The target is TrmO, a tRNA (N6-threonylcarbamoyladenosine(37)-N6)-methyltransferase from a Rhodospirillaceae bacterium. The chain used here may represent just one domain of the enzyme.

Target sequence: MPQTASVTYIGKIITPYQNTDQCPGQARPENGTCQIVVNEEFAPAIQGLKIGGHIQVLYWFNQADRTALQRIPKWSKNNEMRGVFSIRSPMRPNPIALSTVEIFAIDENILTVTSMDCIDGTPLLDIKPYINQLEK

The site lies mostly on beta strands, where exposed hydrophobic side chains sit among polar and acidic ones. The binder is a 65-residue miniprotein that meets this surface with two helices and the loop between them.

Starting binder sequence: SSAEEVIRNIFEAARKYGISDESLVWVLRRLRERYGAKEFLRALKEVVEDFPEYRAVYRRLAREQ

Modelled complex:
Amino acid sequence: MPQTASVTYIGKIITPYQNTDQCPGQARPENGTCQIVVNEEFAPAIQGLKIGGHIQVLYWFNQADRTALQRIPKWSKNNEMRGVFSIRSPMRPNPIALSTVEIFAIDENILTVTSMDCIDGTPLLDIKPYINQLEK
Amino acid sequence: SSAEEVIRNIFEAARKYGISDESLVWVLRRLRERYGAKEFLRALKEVVEDFPEYRAVYRRLAREQ
Repeated sequence: MPQTASVTYIGKIITPYQNTDQCPGQARPENGTCQIVVNEEFAPAIQGLKIGGHIQVLYWFNQADRTALQRIPKWSKNNEMRGVFSIRSPMRPNPIALSTVEIFAIDENILTVTSMDCIDGTPLLDIKPYINQLEK
Repeated sequence: SSAEEVIRNIFEAARKYGISDESLVWVLRRLRERYGAKEFLRALKEVVEDFPEYRAVYRRLAREQ
């Protein structure tokens, strides 16, 4: 049996999308805005984030098929089956999503950021600062 | 005020990224719930003077009172 660990949802992502059909295919700033609500017990961890800064947001696609190991990606033109680790399908053993977003506003435990690609109420797992490594 | 600063930052981002009026109204309604309708509308009216492209957004939210 594989080893497991548990995580604590530290918040949720608030979007205008009620189901996956309404979600954009990828997170792009021109799609709009969303909010990240950090649970109040974790809100002190926001200190040091800055308006105009970029963060990497990890969140959980809780409706994903977690048994999927191979899929034909939606962008495929030749119906090639690919392993899920070689594509960004949400259908994967651990459906952790990653988006890089810009912070527009910080108001206590609420961040207003560039749009993400998930349904309203999607669980938040973690936030990391984005570090530009292009010049290293 | 806090509401004015948050609204201003959101309008600046909307201008920068070309965020649609519908998307902008969505997040502004969330701010209205947070700050209360009176303070929110006062702050929105103040900020929109610097963002004439969002006067339609202001008028739309003002009518929802």

At the start, binder helix 1 lies along target Glu102, Phe104 and Thr112, while helix 2 reaches from target Pro16 past Gln35 to Asp107 and Glu108. All structures and binding outcomes described here come from computation, and none has been measured. Each mutant is made from the running best, initially the starting design, and is compared with it.

## Mutant 1: Ile10His

Changing isoleucine 10 to histidine in binder helix 1 makes the modelled interface deteriorate sharply. Ile10 rests against target Thr112, whereas the mutant cannot be placed reliably on the target, so its contacts are unknown. A polar ring may be a poor match for a spot that accommodates a branched hydrocarbon.

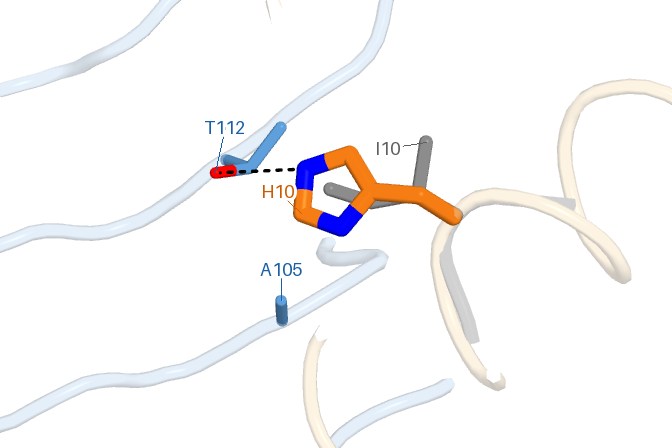
Binder isoleucine 10 (gray) to histidine (orange), with target Ala105 and Thr112 in blue. Only one of the repeated predictions is pictured each time, with dashes for its possible hydrogen bonds; the text goes by what most predictions agree on, which may be fewer bonds.

## Mutant 2: Ile10Gln

With isoleucine 10 to glutamine at the same binder position, the modelled interface deteriorates. Gln10 forms a hydrogen bond to target Thr33 but gives up the packing against Thr112. The new polar contact apparently does not repay that loss, and Ile10 stays.

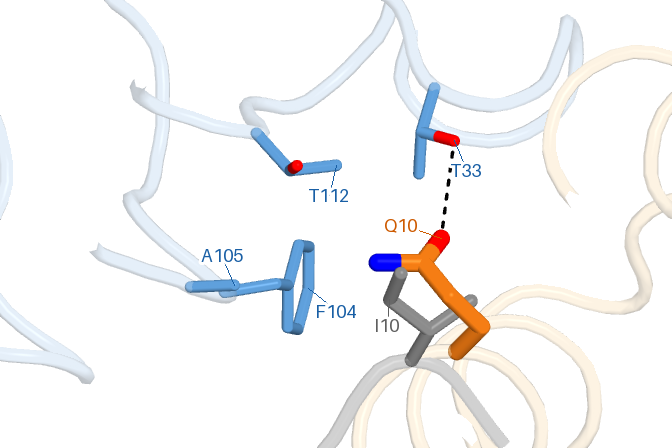
Binder isoleucine 10 to glutamine, beside target Thr33, Phe104, Ala105 and Thr112.

## Mutant 3: Ile10Gly

The substitution of binder isoleucine 10 to glycine also causes the modelled interface to deteriorate. No side chain remains to meet target Thr112, and the binder's placement becomes uncertain. Lost packing and glycine's tendency to loosen helices could both contribute.

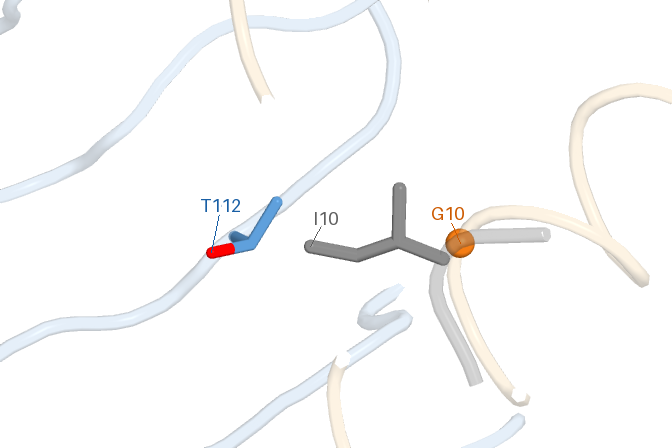
Binder isoleucine 10 to glycine, next to target Thr112.

## Mutant 4: Tyr17Trp

Near the end of binder helix 1, tyrosine 17 to tryptophan improves the modelled interface. Like the tyrosine, Trp17 lies against target Pro29, Glu102 and Phe104 and hydrogen bonds to Glu102, although the contact with Thr114 disappears. Elsewhere, binder Asn9 now meets target Ile51, and binder Ile10 reaches target Ala105.

The indole offers a broader aromatic face while retaining a hydrogen bond donor, and it may seat the whole helix more snugly. This mutant becomes the running best.

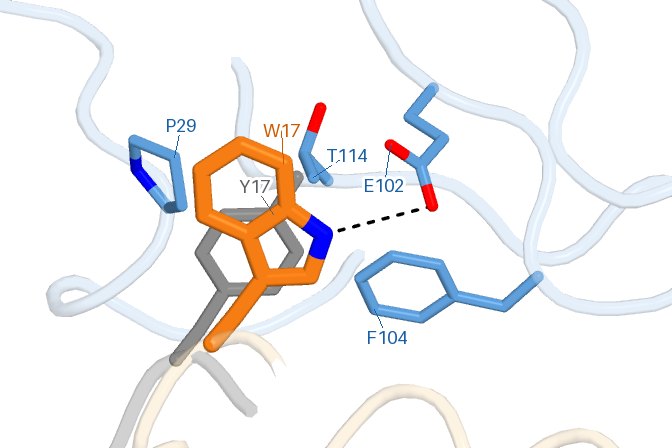
Binder tyrosine 17 to tryptophan, among target Pro29, Glu102, Phe104 and Thr114.

## Mutant 5: Arg34Leu

In binder helix 2, the change is arginine 34 to leucine, and the modelled interface deteriorates greatly. Arg34 lies against target Asp107 and Ile110 and forms salt bridges with Asp107 and Glu108. Leucine keeps only the Ile110 contact, which suggests that this acidic patch needs a positive partner.

Contacts along helix 1 shift as well. Binder Val6 moves from target Asp107 to Ala105, and binder Ile10 from target Ala105 to Phe104. Binder Asn9 gains a hydrogen bond to the target's Phe104 backbone, while binder Trp17 loses its packing against target Glu102. Arg34 is retained.

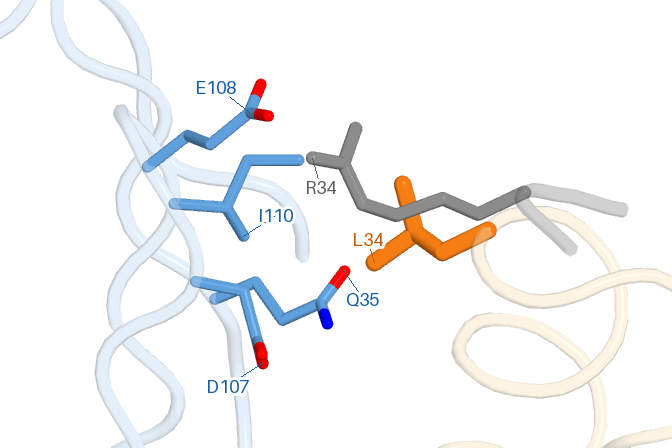
Binder arginine 34 to leucine, with target Gln35, Asp107, Glu108 and Ile110.

## Mutant 6: Ala13Lys

When binder helix 1 takes the substitution alanine 13 to lysine, the modelled interface improves. Alanine touches only target Phe104; lysine preserves that contact and adds a salt bridge to target Glu102, which binder Lys16 ceases to make. Position 13 may be the better place for this pairing, since one long side chain can both cover the aromatic ring and reach the acid. Lys13 joins Trp17 in the running best.

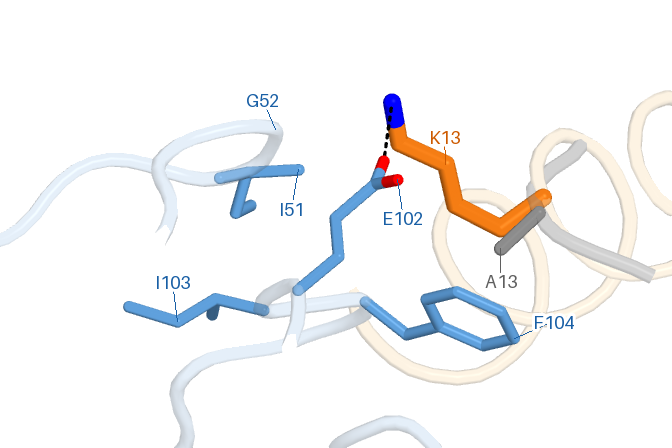
Binder alanine 13 to lysine, near target Ile51, Glu102 and Phe104.

## Mutant 7: Val27Asn

Valine 27 to asparagine, in binder helix 2, brings a large deterioration in the modelled interface. Valine's packing against target Gln35 gives way to a hydrogen bond with target Thr33, and binder Ser23 gains a hydrogen bond to the backbone of that threonine. Polar groups must shed water to form such bonds, so the exchange probably returns less than the nonpolar contact provides. Val27 stays.

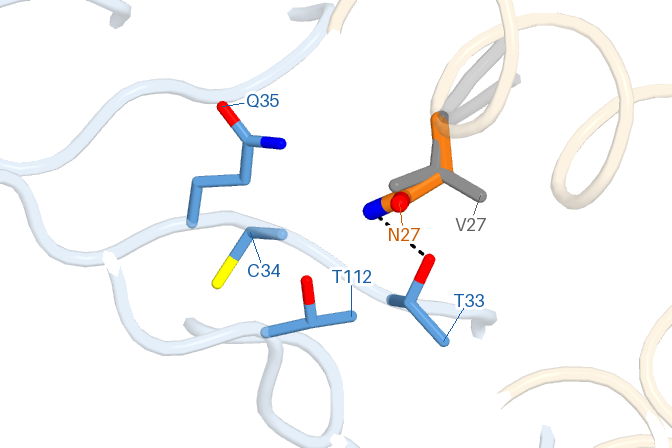
Binder valine 27 to asparagine, with target Thr33, Cys34, Gln35 and Thr112.

## Mutant 8: Ala14Gln

This mutant changes alanine 14 to glutamine in binder helix 1, and the modelled interface deteriorates markedly. Either residue only grazes target Phe104, and binder Ser23 picks up a hydrogen bond to the backbone of target Thr33. These contacts do not explain the result. The longer side chain might disturb the binder's own packing.

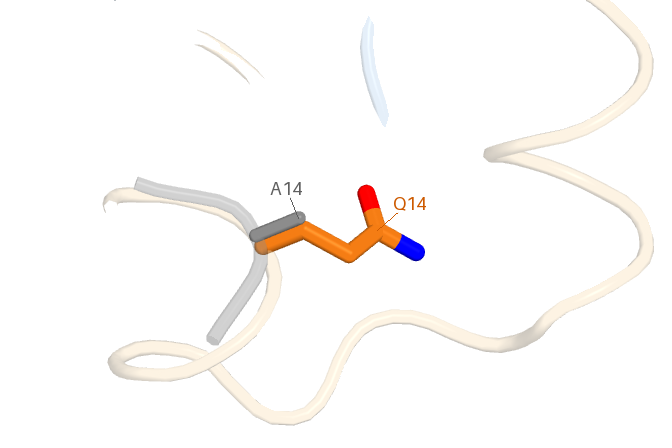
Binder alanine 14 to glutamine, with no target residue near enough to be drawn.

## Mutant 9: Ile10Leu

On changing binder isoleucine 10 to leucine, the modelled interface deteriorates steeply. In the running best, Ile10 sits against target Ala105 and Thr112, but leucine makes only glancing contact with target Phe104 and Thr112. Because these side chains are isomers with similar hydrophobicity, the position of the branch seems to matter. The substitution is dropped.

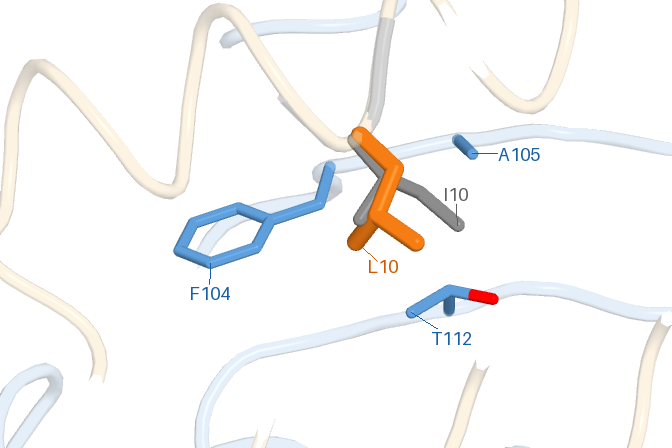
Binder isoleucine 10 to leucine, beside target Phe104, Ala105 and Thr112.

## Mutant 10: Gly18Ile

In the loop between the binder's interface helices, glycine 18 to isoleucine makes the modelled interface deteriorate severely. Gly18 has no persistent contact with the target, and the mutant has no dependable docked position, so contacts offer no explanation. Glycine can adopt backbone angles that are unfavorable for isoleucine, and the turn may rely on them.

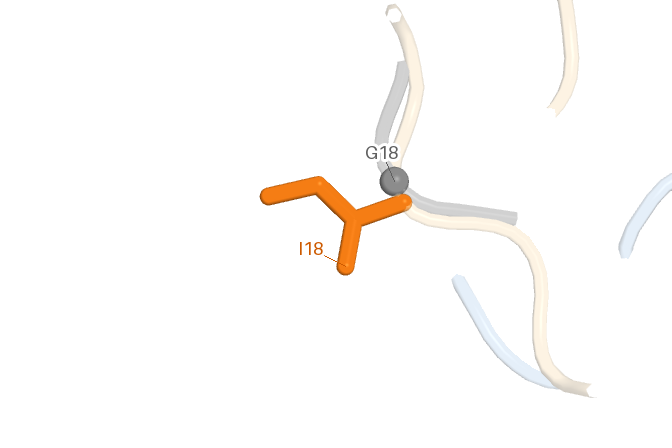
Binder glycine 18 to isoleucine, with no target residue within drawing range.

## Mutant 11: Ile10Phe

With binder isoleucine 10 to phenylalanine, the modelled interface again deteriorates by a wide margin. Isoleucine fits against target Ala105 and Thr112, while the prediction for phenylalanine settles on no trustworthy arrangement. The ring may be too bulky. Together with the histidine, glutamine, glycine and leucine results, this points to a need for isoleucine's particular nonpolar shape.

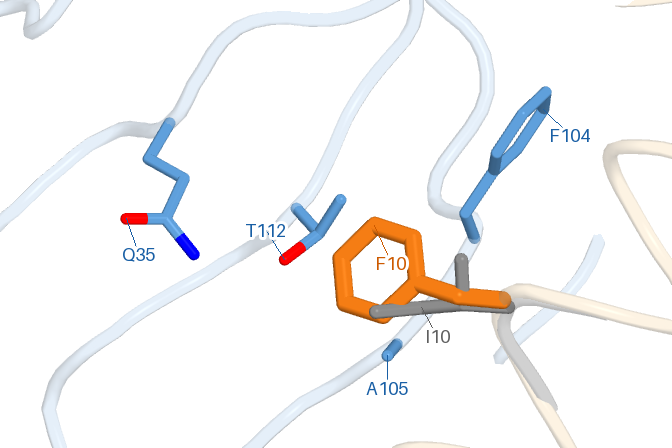
Binder isoleucine 10 to phenylalanine, with the mutant overlaid on the earlier design's pose near target Gln35, Phe104, Ala105 and Thr112.

## Mutant 12: Asn9Phe

Substituting asparagine 9 to phenylalanine in binder helix 1 leads the modelled interface to deteriorate heavily. Asn9 rests against target Ile51, a neighbor that might seem suited to a hydrophobic partner. The mutant's position on the target is too uncertain to assign contacts, however, so crowding by the ring is only a possible cause. Asn9 remains.

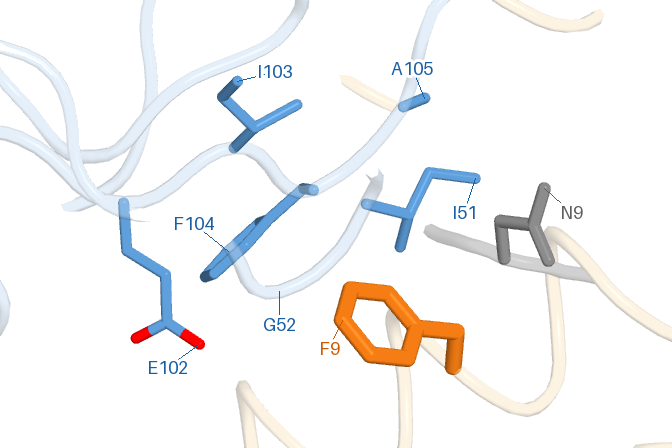
Binder asparagine 9 to phenylalanine, near target Ile51, Gly52, Phe104 and Ala105.

## Mutant 13: Lys13Asn

After binder lysine 13 to asparagine, the modelled interface deteriorates substantially. Asn13 still touches target Phe104 and adds a hydrogen bond to its backbone, but the salt bridge with target Glu102 passes back to binder Lys16. The alanine version has that same pairing, supporting the idea that the charge is more useful at position 13. The running best keeps its lysine.

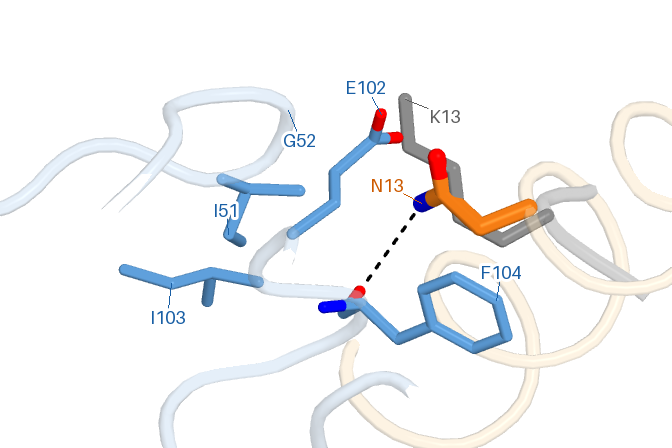
Binder lysine 13 to asparagine, with target Ile51, Glu102 and Phe104.

## Mutant 14: Leu31Phe

Binder helix 2 receives leucine 31 to phenylalanine, and the modelled interface deteriorates strongly. Leu31 just brushes target Gln35. The ring also comes near target Asp107 and Thr112 but packs firmly against none of them. Such light contacts leave the size of the loss unexplained, and the substitution is not kept.

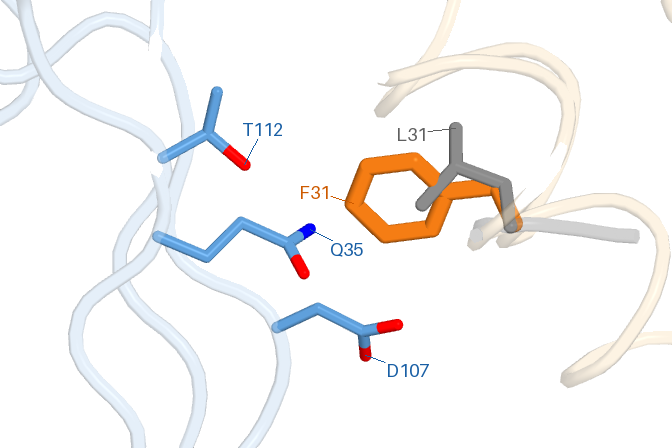
Binder leucine 31 to phenylalanine, near target Gln35, Asp107 and Thr112.

## Mutant 15: Lys13Arg

Changing binder lysine 13 to arginine improves the modelled interface. Arg13 maintains the salt bridge to target Glu102 and the packing against Phe104, and it also reaches target Ile51. Its longer side chain and flat guanidinium group probably cover more of this surface while supplying the same charge. Arg13 is carried forward in the running best.

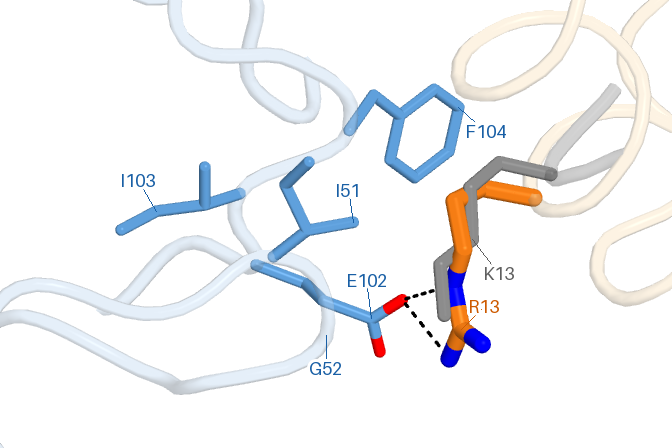
Binder lysine 13 to arginine, alongside target Ile51, Glu102 and Phe104.

## Mutant 16: Tyr35Arg

With tyrosine 35 to arginine in binder helix 2, the modelled interface deteriorates. A salt bridge to target Asp107 replaces tyrosine's hydrogen bond to the same residue. Binder Arg34 already pairs with that acid, so another flexible, positive side chain may add too little to offset the loss of the ring. Tyr35 is kept.

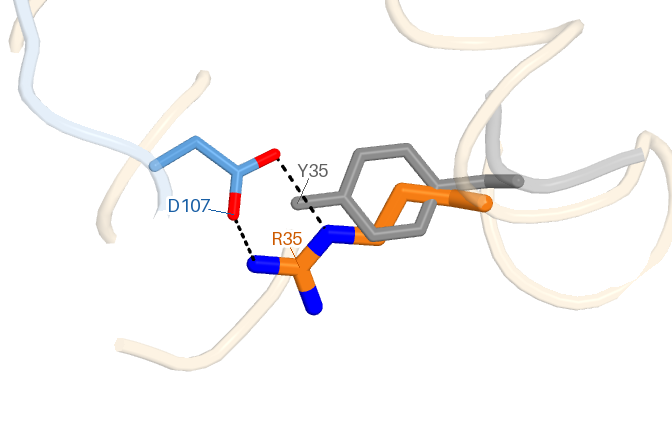
Binder tyrosine 35 to arginine, next to target Asp107.

## The resulting design

The best design overall is mutant 15, which differs from the start by alanine 13 to arginine and tyrosine 17 to tryptophan. Its modelled interface is greatly improved over the starting one and is predicted with confidence.

Final binder sequence: SSAEEVIRNIFERARKWGISDESLVWVLRRLRERYGAKEFLRALKEVVEDFPEYRAVYRRLAREQ

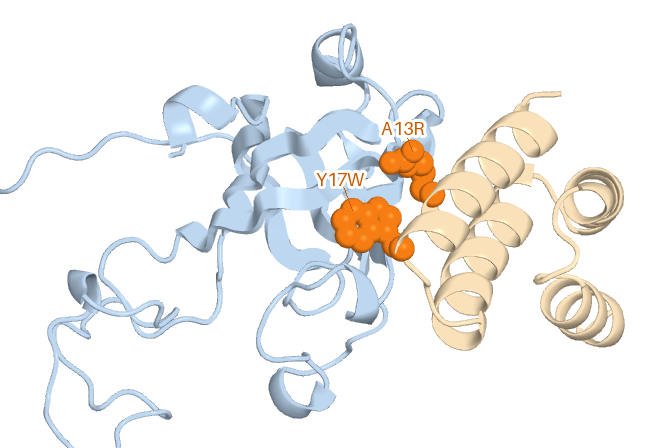
The whole final complex, with the target in pale blue, the binder in pale orange and the side chains that differ from the start, Arg13 and Trp17, as orange spheres.

## What this target wants from a binder

Around target Glu102 and Phe104, the predictions favor side chains that combine packing with a polar bond: a long, positive residue at binder position 13, preferably arginine, and tryptophan at 17. Against target Ala105 and Thr112, they prefer isoleucine at binder position 10 to every alternative tried.

On binder helix 2, they favor a small nonpolar valine at 27 against target Gln35, arginine at 34 for target Asp107 and Glu108, and a hydrogen-bonding tyrosine at 35. Binder Val6, Ile19, Trp26 and Arg30 also contribute contacts, but no mutant tests them.

The predictions disfavor polar replacements at binder positions 10 and 27, removal of the charge at 13 or 34, and an extra arginine at 35. The bulkier residues tried at 9, 14, 18 and 31 also fare poorly, even where the original makes little or no contact with the target. On this surface, a new hydrogen bond is not expected to make up for lost packing or a well-placed salt bridge.